A binder for this Tir chaperone family protein from Arsenophonus has to cover a chemically mixed surface. The site consists largely of beta strands, where aromatic and aliphatic side chains lie among small hydroxyl groups, and the nearby loops carry amides and charges. Burying the greasy parts also takes water away from their polar neighbours, which then need new partners.

Target sequence: MHQLAIFHQKVSLLFNHIGLEPIEKTSKQEAFSLTIDNKFYFYLGLIDQFDWYIFTDLGHVNELTQKNITILSLLHFNNLTQLRWQPIAALNEEQHLILWVKLPLYEINTYEIIDTFELLLEKSEQCVAEK

Starting binder, a nanobody: QVQLVESGGGSAQPGGSLRLSCAVSGSIYSIVAMGWFRQAPGKQRELVARIISAGNQINYADSVKGRFTISRDNGWNTVYLQSNSLKPEDSAVYYCNVEDPLLALFGTGGYWGQGTQVTVSS

A model of the two together, with the target as the first chain:
Amino acid sequence: MHQLAIFHQKVSLLFNHIGLEPIEKTSKQEAFSLTIDNKFYFYLGLIDQFDWYIFTDLGHVNELTQKNITILSLLHFNNLTQLRWQPIAALNEEQHLILWVKLPLYEINTYEIIDTFELLLEKSEQCVAEK
Amino acid sequence: QVQLVESGGGSAQPGGSLRLSCAVSGSIYSIVAMGWFRQAPGKQRELVARIISAGNQINYADSVKGRFTISRDNGWNTVYLQSNSLKPEDSAVYYCNVEDPLLALFGTGGYWGQGTQVTVSS
């Protein structure tokens, strides 16, 4: 089984959950983006034959802290979760808040994918001031 | 990596049309969105239109809605901006942009073209 086909299968499961069409069988794309409510943008991408990722960029930390989001609240996101693959809150080199998770291609089921995505979305909603 | 070349800019009369094109070459299988931004002298760069990979959803700036149309080819090699009913306030340098998740993740931004000038006579 080709790892690209498995990746497309996993992403299509998530697409179905949120009401999007599955990835076309002829696609060669190794990454995708999607939007929720035109407010949150998620990226999904194949890393290698074993792993893929989901992440979102929530914007510059200075803008977030001006809107009452604190570093302490971000650190709570990194506490131990009930998920098998723990999501991470981090800063990128431009000081943007990134929420990300690395996921396996093979040893993950549909419910685990959906639960992980929903947690990322929930935390994104908690961290971002309305625009 | 990814290289971007814009074309199709130039001068137009009010009410006229221009078709901007952006040719994308290199490692295209990781591109997840394509768009056009513009910057007038003394102003901040602003989004004009963007098309994203999931569902081919499209976003337009309110100022161009109904007048401009973004499209792409099936292979993500080219993105177009059909700019109709041009107004003097549309005058700006137009930049092609593509998004790659790894660039967003590491904070280096997306890939940008060099820009193409659009000038609408007053």
């Amino acid at each position: 089984m080709h790892q690209l086909a498995i990746f497309h299968q996993k992403v299509s499961l998530l697409f179905n959950h949120i009401g999007l069409e599955p990835i076309e069988k002829t696609s060669k794309q190794e990454a995708f983006s999607l939007t929720i409510d035109n407010k949150f943008y998620f990226y999904l991408g194949l890393i290698d034959q074993f792993d893929w990722y989901i992440f979102t960029d929530l914007g510059h930390v200075n803008e977030l802290t001006q809107k009452n989001i604190t570093i302490l609240s971000l650190l709570h996101f990194n506490n131990l979760t009930q998920l098998r693959w723990q999501p991470i809150a981090a800063l990128n080199e431009e000081q943007h808040l990134i929420l990300w998770v690395k996921l396996p291609l093979y040893e993950i089921n549909t419910y685990e994918i959906i639960d992980t995505f929903e947690l990322l979305l929930e935390k994104s909603e908690q961290c971002v001031a309305e625009k | 990596q990814v290289q971007l070349v814009e074309s199709g800019g130039g001068s137009a009369q009010p009410g006229g049309s221009l078709r901007l094109s952006c040719a994308v070459s290199g490692s295209i299988y990781s591109i997840v969105a394509m768009g056009w931004f513009r910057q007038a002298p003394g102003k901040q760069r602003e989004l004009v239109a963007r098309i994203i990979s999931a569902g081919n959803q499209i976003n337009y700036a309110d100022s161009v809605k109904g007048r401009f149309t973004i499209s792409r080819d099936n292979g993500w090699n080219t993105v177009y901006l059909q700019s109709n009913s041009l107004k003097p306030e549309d005058s700006a340098v137009y930049y092609c942009n593509v998004e790659d998740p790894l660039l967003a993740l590491f904070g280096t931004g997306g890939y940008w073209g060099q820009g193409t000038q659009v000038t609408v006579s007053s």

All structures and binding outcomes here are computed predictions, and none is measured in an assay. Numbering is sequential along each chain and follows no antibody scheme. Target residues are labelled as such, and all others belong to the binder.

In the starting model, the binding loop CDR1 runs along target residues Lys28 to Ser33. CDR2 continues along that strand to target Thr35, and CDR3 covers target Tyr43, Tyr53 and Phe55. This design is the initial running best.

The first mutant has leucine in place of Ile28, glycine in place of Ser53, valine in place of Ala54 and tyrosine in place of Gly107. For predicted binding, the combination is harmful. Beforehand, Ile28 and Gly107 only graze the target, while Ser53 and Ala54 in CDR2 hydrogen-bond to the backbone of target Ser33. Disturbing CDR2 is a plausible cause, but the mutant has no reliable bound structure and no replacement can be singled out.

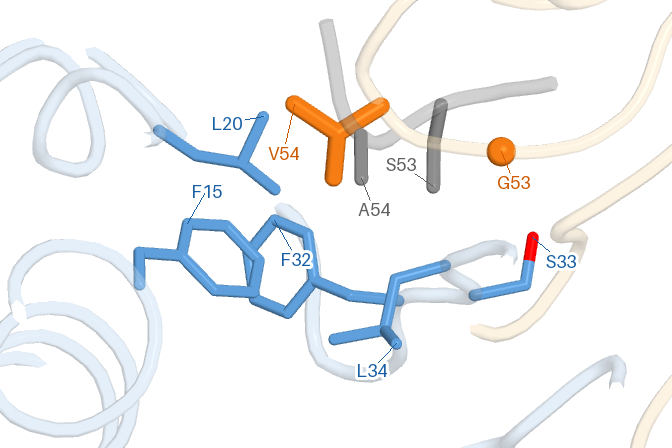
Valine in place of Ala54 and glycine in place of Ser53 near target Phe15, Ser33 and Leu34, with old side chains gray, new ones orange and target residues blue. These views use one predicted model apiece and draw its polar contacts as dashes; some don't hold up in repeat predictions, and the text doesn't count them.

With proline in place of Ser30 in CDR1, predicted affinity stays about where it is. Proline rests against target Ala31, which serine only brushes, and Gln57 and Asn59 reach target Leu20 and Asn38, respectively. Next door, however, Tyr29 loses its packing on target Lys28 and its backbone hydrogen bonds to target Gln29 and Glu30. Gains and losses appear to cancel, and the proline is not kept.

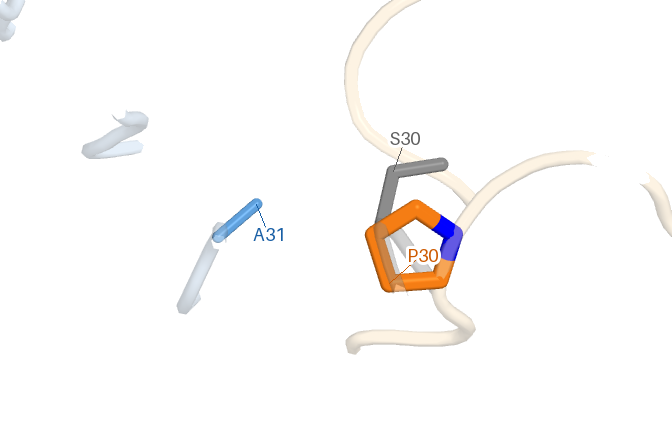
Proline in place of Ser30, beside target Ala31.

In silico, glycine in place of Ala54 in CDR2 should raise affinity greatly. Removing the methyl group gives up packing on target Phe15 and Leu34, but the main-chain hydrogen bond with target Ser33 holds. Target Gln29 gains a hydrogen bond from the Ile28 backbone and contact with framework Trp76, while Ala104 loses its bond to target Asn92. Glycine's small size and backbone freedom may let the whole binder settle more comfortably. This mutant becomes the running best.

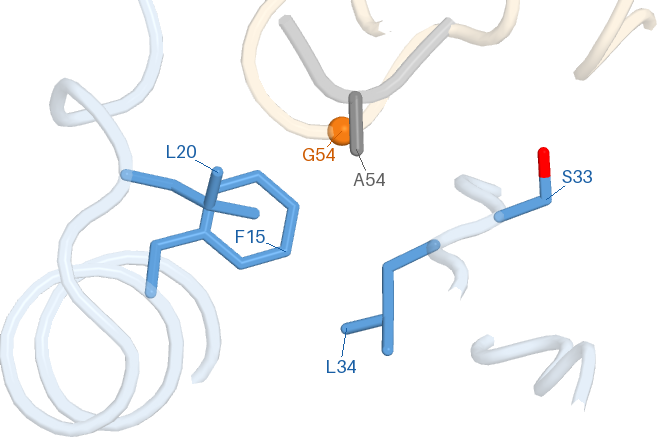
Glycine in place of Ala54, with target Phe15, Leu20, Ser33 and Leu34.

When tryptophan in place of Val32 is modeled, the complex is severely destabilized. This CDR1 valine nestles among target Ala31, Phe32, Ser33 and Tyr43, with its backbone hydrogen-bonded to that serine. The mutant cannot be placed on the target with confidence, probably because an indole ring is too large for the space.

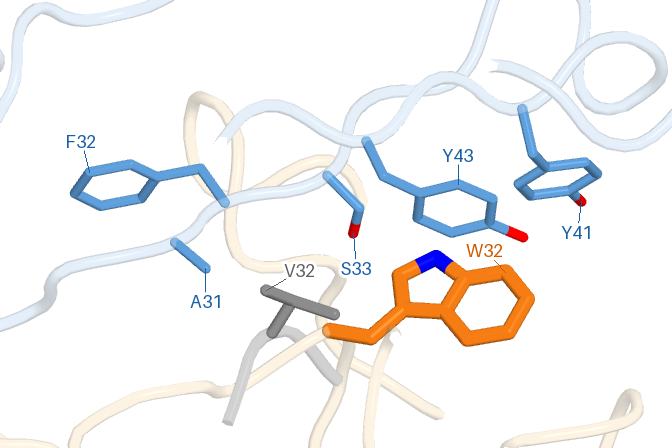
Tryptophan in place of Val32, with target Ala31, Phe32, Ser33 and Tyr43.

With leucine in place of Ile52 in CDR2, computed binding comes out stronger than for the running best. Leucine keeps the contacts with target Leu34 and Thr35 and also reaches target Tyr41, which now hydrogen-bonds to Asn59. The two side chains are isomers, so the gain likely comes from shape, with the branch one carbon farther out. The replacement is carried forward.

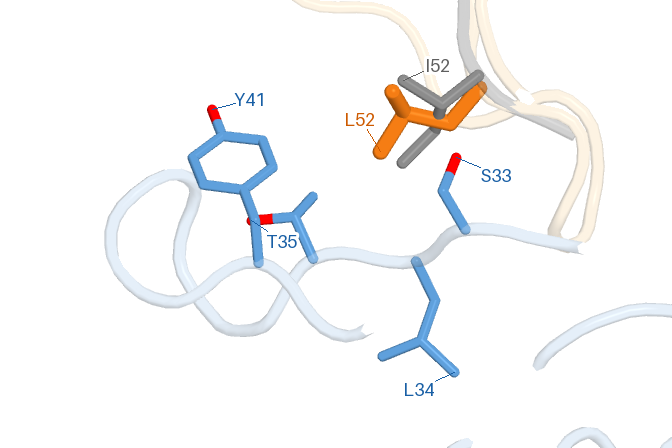
Leucine in place of Ile52, with target Leu34, Thr35 and Tyr41.

For predicted binding, threonine in place of Ile31 in CDR1 is harmful. Either residue hydrogen-bonds to target Gln29 through its backbone, but Ile28 loses its own bond to that glutamine in the mutant. The larger, nonpolar isoleucine may help hold the loop in shape, and it stays.

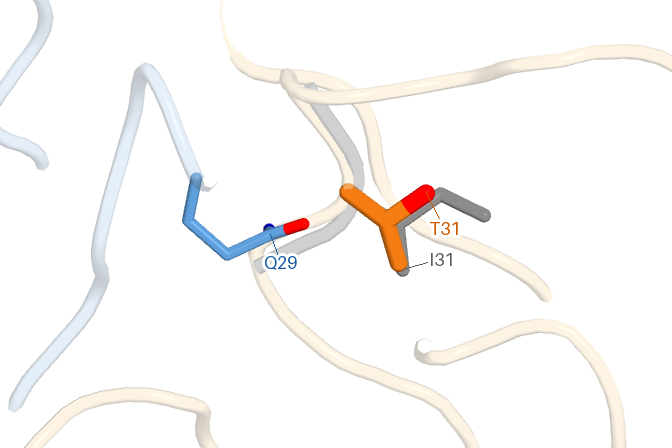
Threonine in place of Ile31, beside target Gln29.

With isoleucine in place of Val32, the expected affinity falls. Isoleucine makes the same contacts as valine, yet Glu99 in CDR3 loses its hydrogen bond to target Tyr43. As with tryptophan, crowding is a reasonable inference, here from just one extra carbon next to that tyrosine.

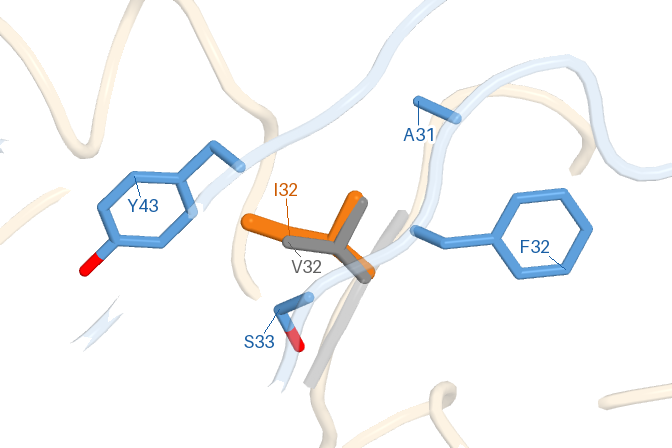
Isoleucine in place of Val32, with target Ala31, Phe32, Ser33 and Tyr43.

The next mutant carries methionine in place of Val32, isoleucine in place of Ser53, aspartate in place of Pro101 and tyrosine in place of Phe106. In silico, the set should lower affinity sharply. No dependable complex emerges, so only the old contacts offer clues. Methionine lengthens the side chain at 32, isoleucine removes the hydroxyl that bonds to target Ser33, and aspartate puts a charge where proline meets target Tyr43, Tyr53 and Phe55. Any of these could contribute, whereas Phe106 has only a glancing contact with target Asn92 to lose.

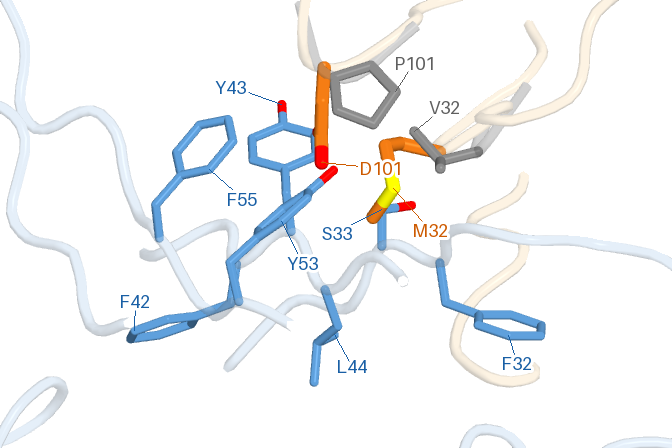
Methionine in place of Val32 and aspartate in place of Pro101, laid onto the earlier design's pose, with target Phe32, Tyr43, Tyr53 and Phe55.

Another mutant combines phenylalanine in place of Tyr29, isoleucine in place of Val32, glutamate in place of Leu52 and alanine in place of Gly54. When it is modeled, the complex is strongly destabilized. Phe29 preserves the tyrosine's contacts. Glu52 trades leucine's packing for a hydrogen bond to target Thr35, and Ala54 again touches target Phe15. Positions 32, 53 and 54 all lose their hydrogen bonds to target Ser33, which suggests a loosened hold on the strand, though the blame cannot be apportioned.

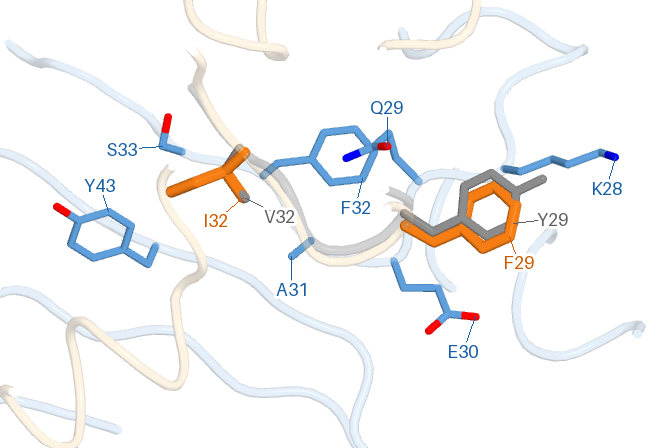
Isoleucine in place of Val32 and phenylalanine in place of Tyr29, with target Lys28 through Ser33 and target Tyr43.

With leucine in place of Ser53 in CDR2, predicted binding comes out weaker than for the running best. Leucine still lies against target Phe32 and adds contact with target Gln29, but it has no hydroxyl for the backbone of target Ser33. The backbone bonds from Gly54 to that serine and from Ile28 to target Gln29 disappear too. Extra packing seems a poor exchange for this polar network.

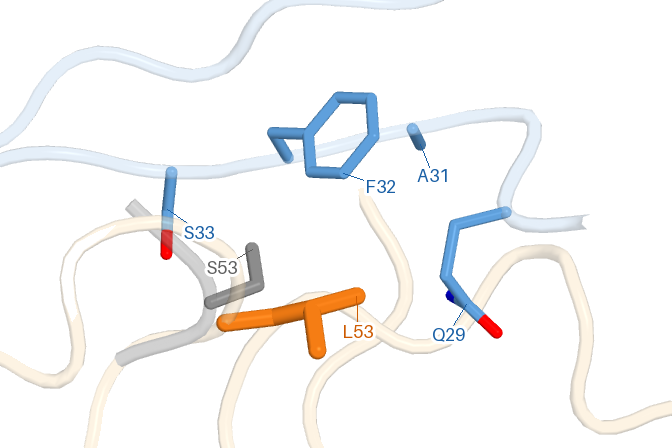
Leucine in place of Ser53, with target Gln29, Phe32 and Ser33.

For modeled binding, histidine in place of Leu52 is harmful. The imidazole touches target Tyr41, and the residue gains a hydrogen bond to target Ser33. Packing on target Leu34 and Thr35 is lost, along with the bond from Asn59 to target Tyr41. This spot appears better served by a well-fitted aliphatic group than by a polar ring.

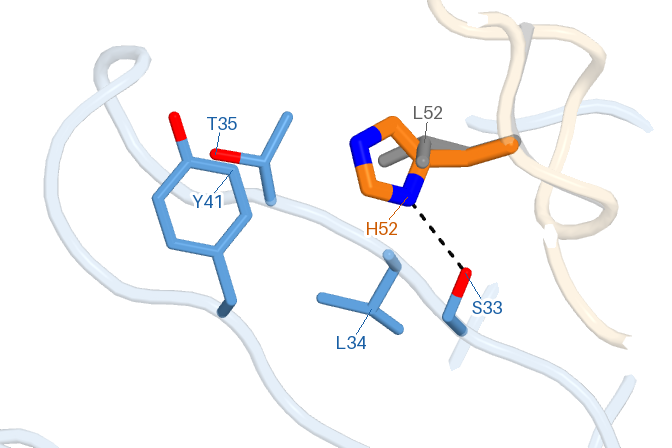
Histidine in place of Leu52, with target Ser33, Leu34, Thr35 and Tyr41.

With glutamate in place of Tyr29, asparagine in place of Ile31, leucine in place of Val32 and alanine in place of Ser53, predicted affinity falls steeply. The mutant lacks the ring that lies on target Lys28 and Glu30 and the hydroxyl that bonds to target Ser33, and it alters the sensitive positions 31 and 32. Its placement on the target is too uncertain to show which change matters most.

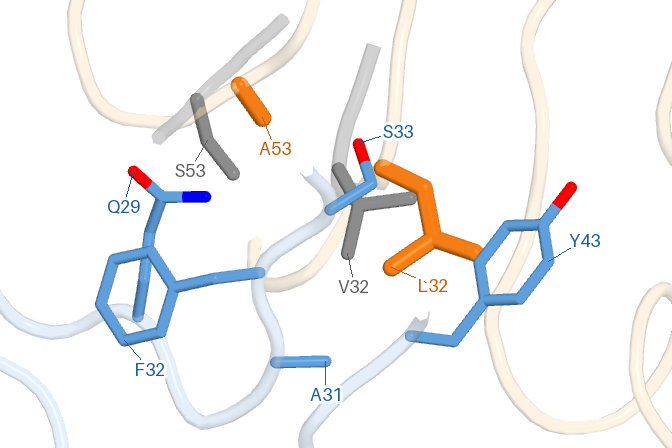
Leucine in place of Val32 and alanine in place of Ser53, with target Gln29, Phe32, Ser33 and Tyr43.

In silico, asparagine in place of Gly54 should lower affinity greatly. Asparagine only skims target Phe15, Leu20 and Ser33, and the main-chain bond to that serine is gone. Leu52 comes away from target Leu34 and Thr35, and Ile28 loses its bond to target Gln29. A new backbone bond between Phe106 and target Glu93 does not compensate. Since alanine also trails glycine, a side chain here probably hinders the seating of CDR2.

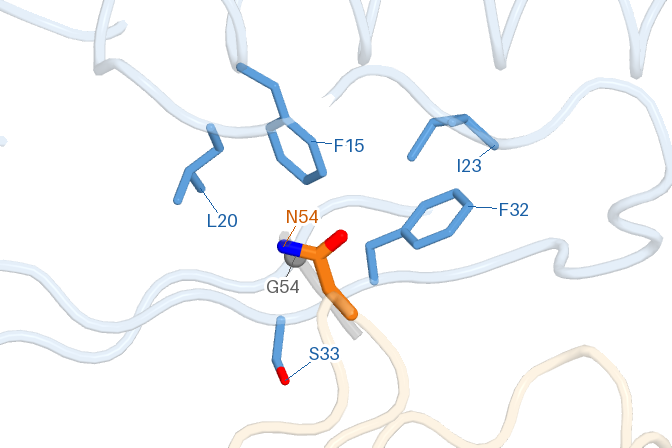
Asparagine in place of Gly54, with target Phe15, Leu20 and Ser33.

When threonine in place of Ala104 in CDR3 is modeled, the complex is stabilized. Alanine scarcely reaches target Asp57, whereas threonine packs against both it and target Phe55, and the backbone bond to target Asn92 returns. Nearby, Leu102 meets target Tyr53 and Phe106 pairs with the backbone of target Glu93. The larger, branched side chain seems to fill a gap and steady the loop. This mutant is the new running best.

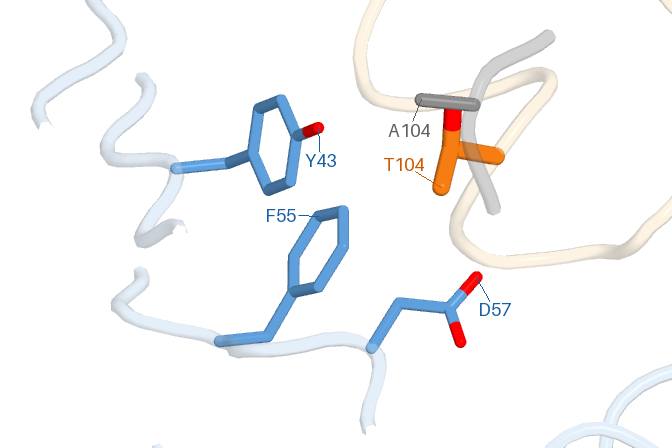
Threonine in place of Ala104, with target Tyr43, Phe55 and Asp57.

With threonine in place of Ile28 in CDR1, computed binding comes out about equal to the running best. The hydrogen bond to target Gln29 uses the backbone and survives, which may explain the tolerance. Contacts from Thr104 to target Asp57 and from Phe106 to target Glu93 drop out at no evident cost. Isoleucine is retained.

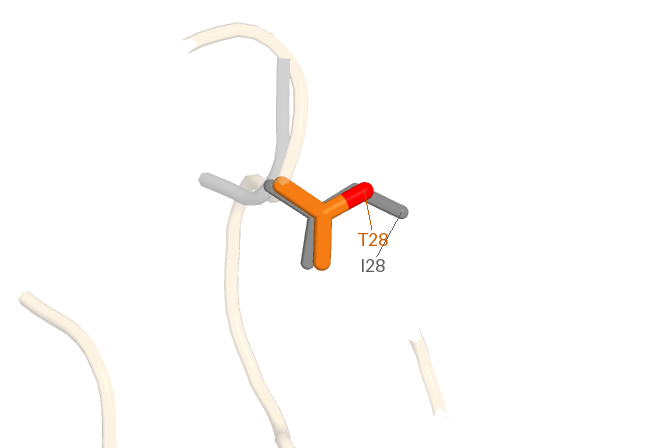
Threonine in place of Ile28, with no target residue close enough to draw.

A further mutant has proline in place of Ile28, aspartate in place of Val32, lysine in place of Ser53 and leucine in place of Gln57. For predicted binding, the set is very harmful, and no trustworthy bound structure results. Aspartate would bury a charge in valine's niche, and proline restricts the CDR1 backbone. The other replacements remove side chains that hydrogen-bond to the backbone of target Ser33 and Thr35. Their separate costs are unknown.

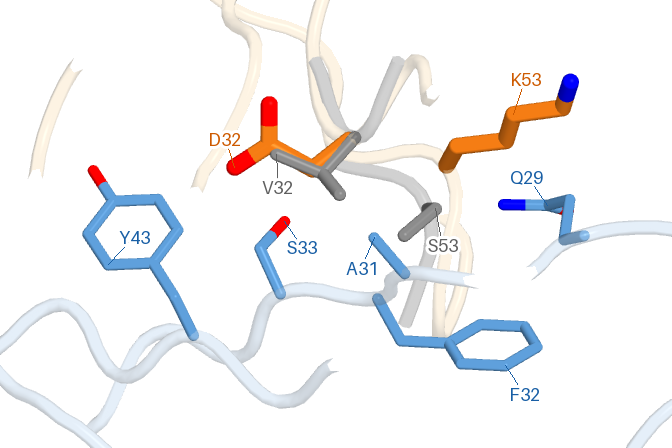
Aspartate in place of Val32 and lysine in place of Ser53, with target Gln29, Phe32, Ser33 and Tyr43.

With asparagine in place of Ser30, threonine in place of Ile58, alanine in place of Pro101 and arginine in place of Leu103, the expected affinity rises. Asn30 settles against target Ala31, and Thr104 shifts contact from target Asp57 to target Tyr43. Ala101 keeps little of proline's packing on the aromatic patch, and Asn59 and Glu99 lose their hydrogen bonds to target Tyr41 and Tyr43. Position 58 still only grazes target Asn38, and position 103 has no lasting contact before or after. The contacts do not account for the gain, and the four replacements enter the running best as a group.

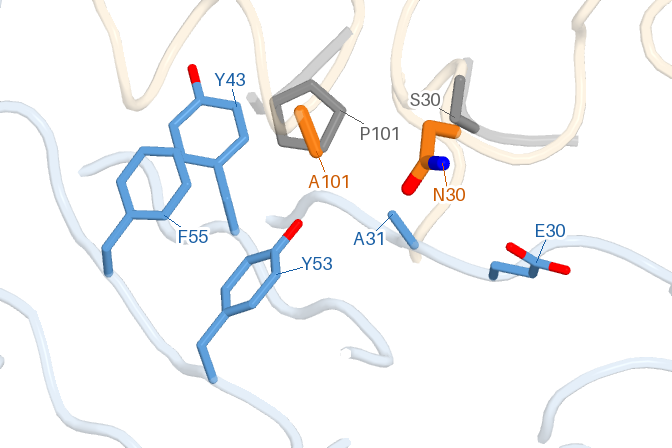
Alanine in place of Pro101 and asparagine in place of Ser30, with target Ala31, Tyr43, Tyr53 and Phe55.

In silico, isoleucine in place of Thr104 should not appreciably alter affinity. Both residues pack against target Tyr43 and Phe55 and make the backbone bond to target Asn92. Their shared branched shape therefore seems to matter more than the hydroxyl. Threonine stays.

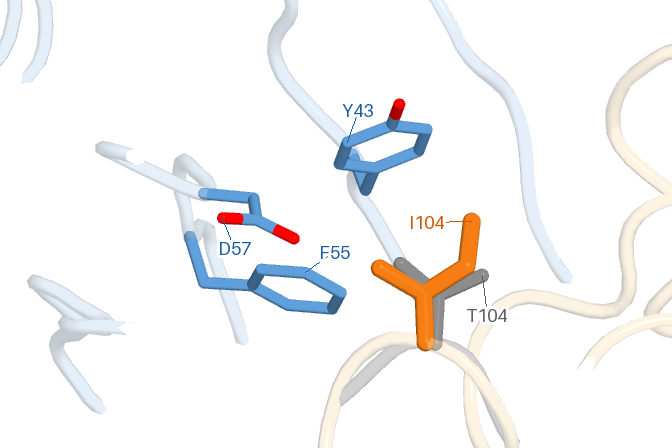
Isoleucine in place of Thr104, with target Tyr43, Phe55 and Asp57.

The best design overall differs from the start by Leu52, Gly54 and Thr104, together with the group Asn30, Thr58, Ala101 and Arg103. Its interface is modeled with confidence, and its predicted binding is far better than that of the starting nanobody.

Final sequence: QVQLVESGGGSAQPGGSLRLSCAVSGSIYNIVAMGWFRQAPGKQRELVARILSGGNQTNYADSVKGRFTISRDNGWNTVYLQSNSLKPEDSAVYYCNVEDALRTLFGTGGYWGQGTQVTVSS

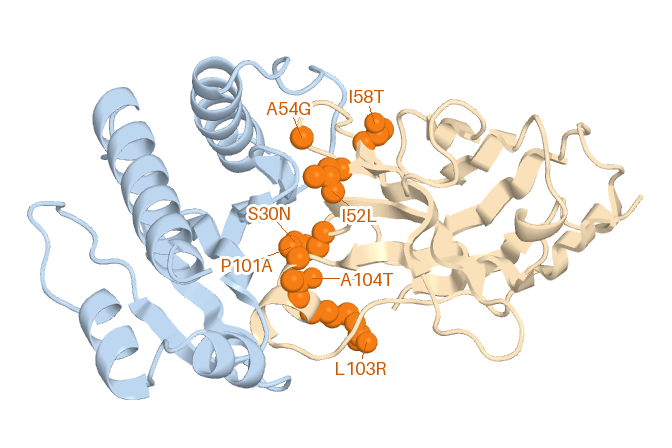
The whole final complex, with the target pale blue, the binder pale orange and side chains that differ from the start as orange spheres.

The predictions favor a binder that lies close along target Gln29 to Thr35 and holds that stretch through hydrogen bonds involving the main chain. In CDR1 these come from positions 28, 29, 31 and 32. Position 28 accepts isoleucine or threonine, an aromatic ring at 29 covers target Lys28 and Glu30, position 31 prefers isoleucine to threonine, and 32 does best with compact valine. In CDR2 the favored pattern is aliphatic leucine at 52, the small hydroxyl of serine at 53 and glycine at 54. Gln57 adds a bond to target Thr35, and Arg50 meets target Tyr41 and Tyr43. In CDR3, threonine or isoleucine at 104 joins Leu102 and Leu105 over the target's aromatic patch. The predictions disfavor extra bulk at 32, a polar residue at 52, loss of the hydroxyl at 53 and a side chain at 54, especially where a new contact costs the hydrogen bonds to target Ser33.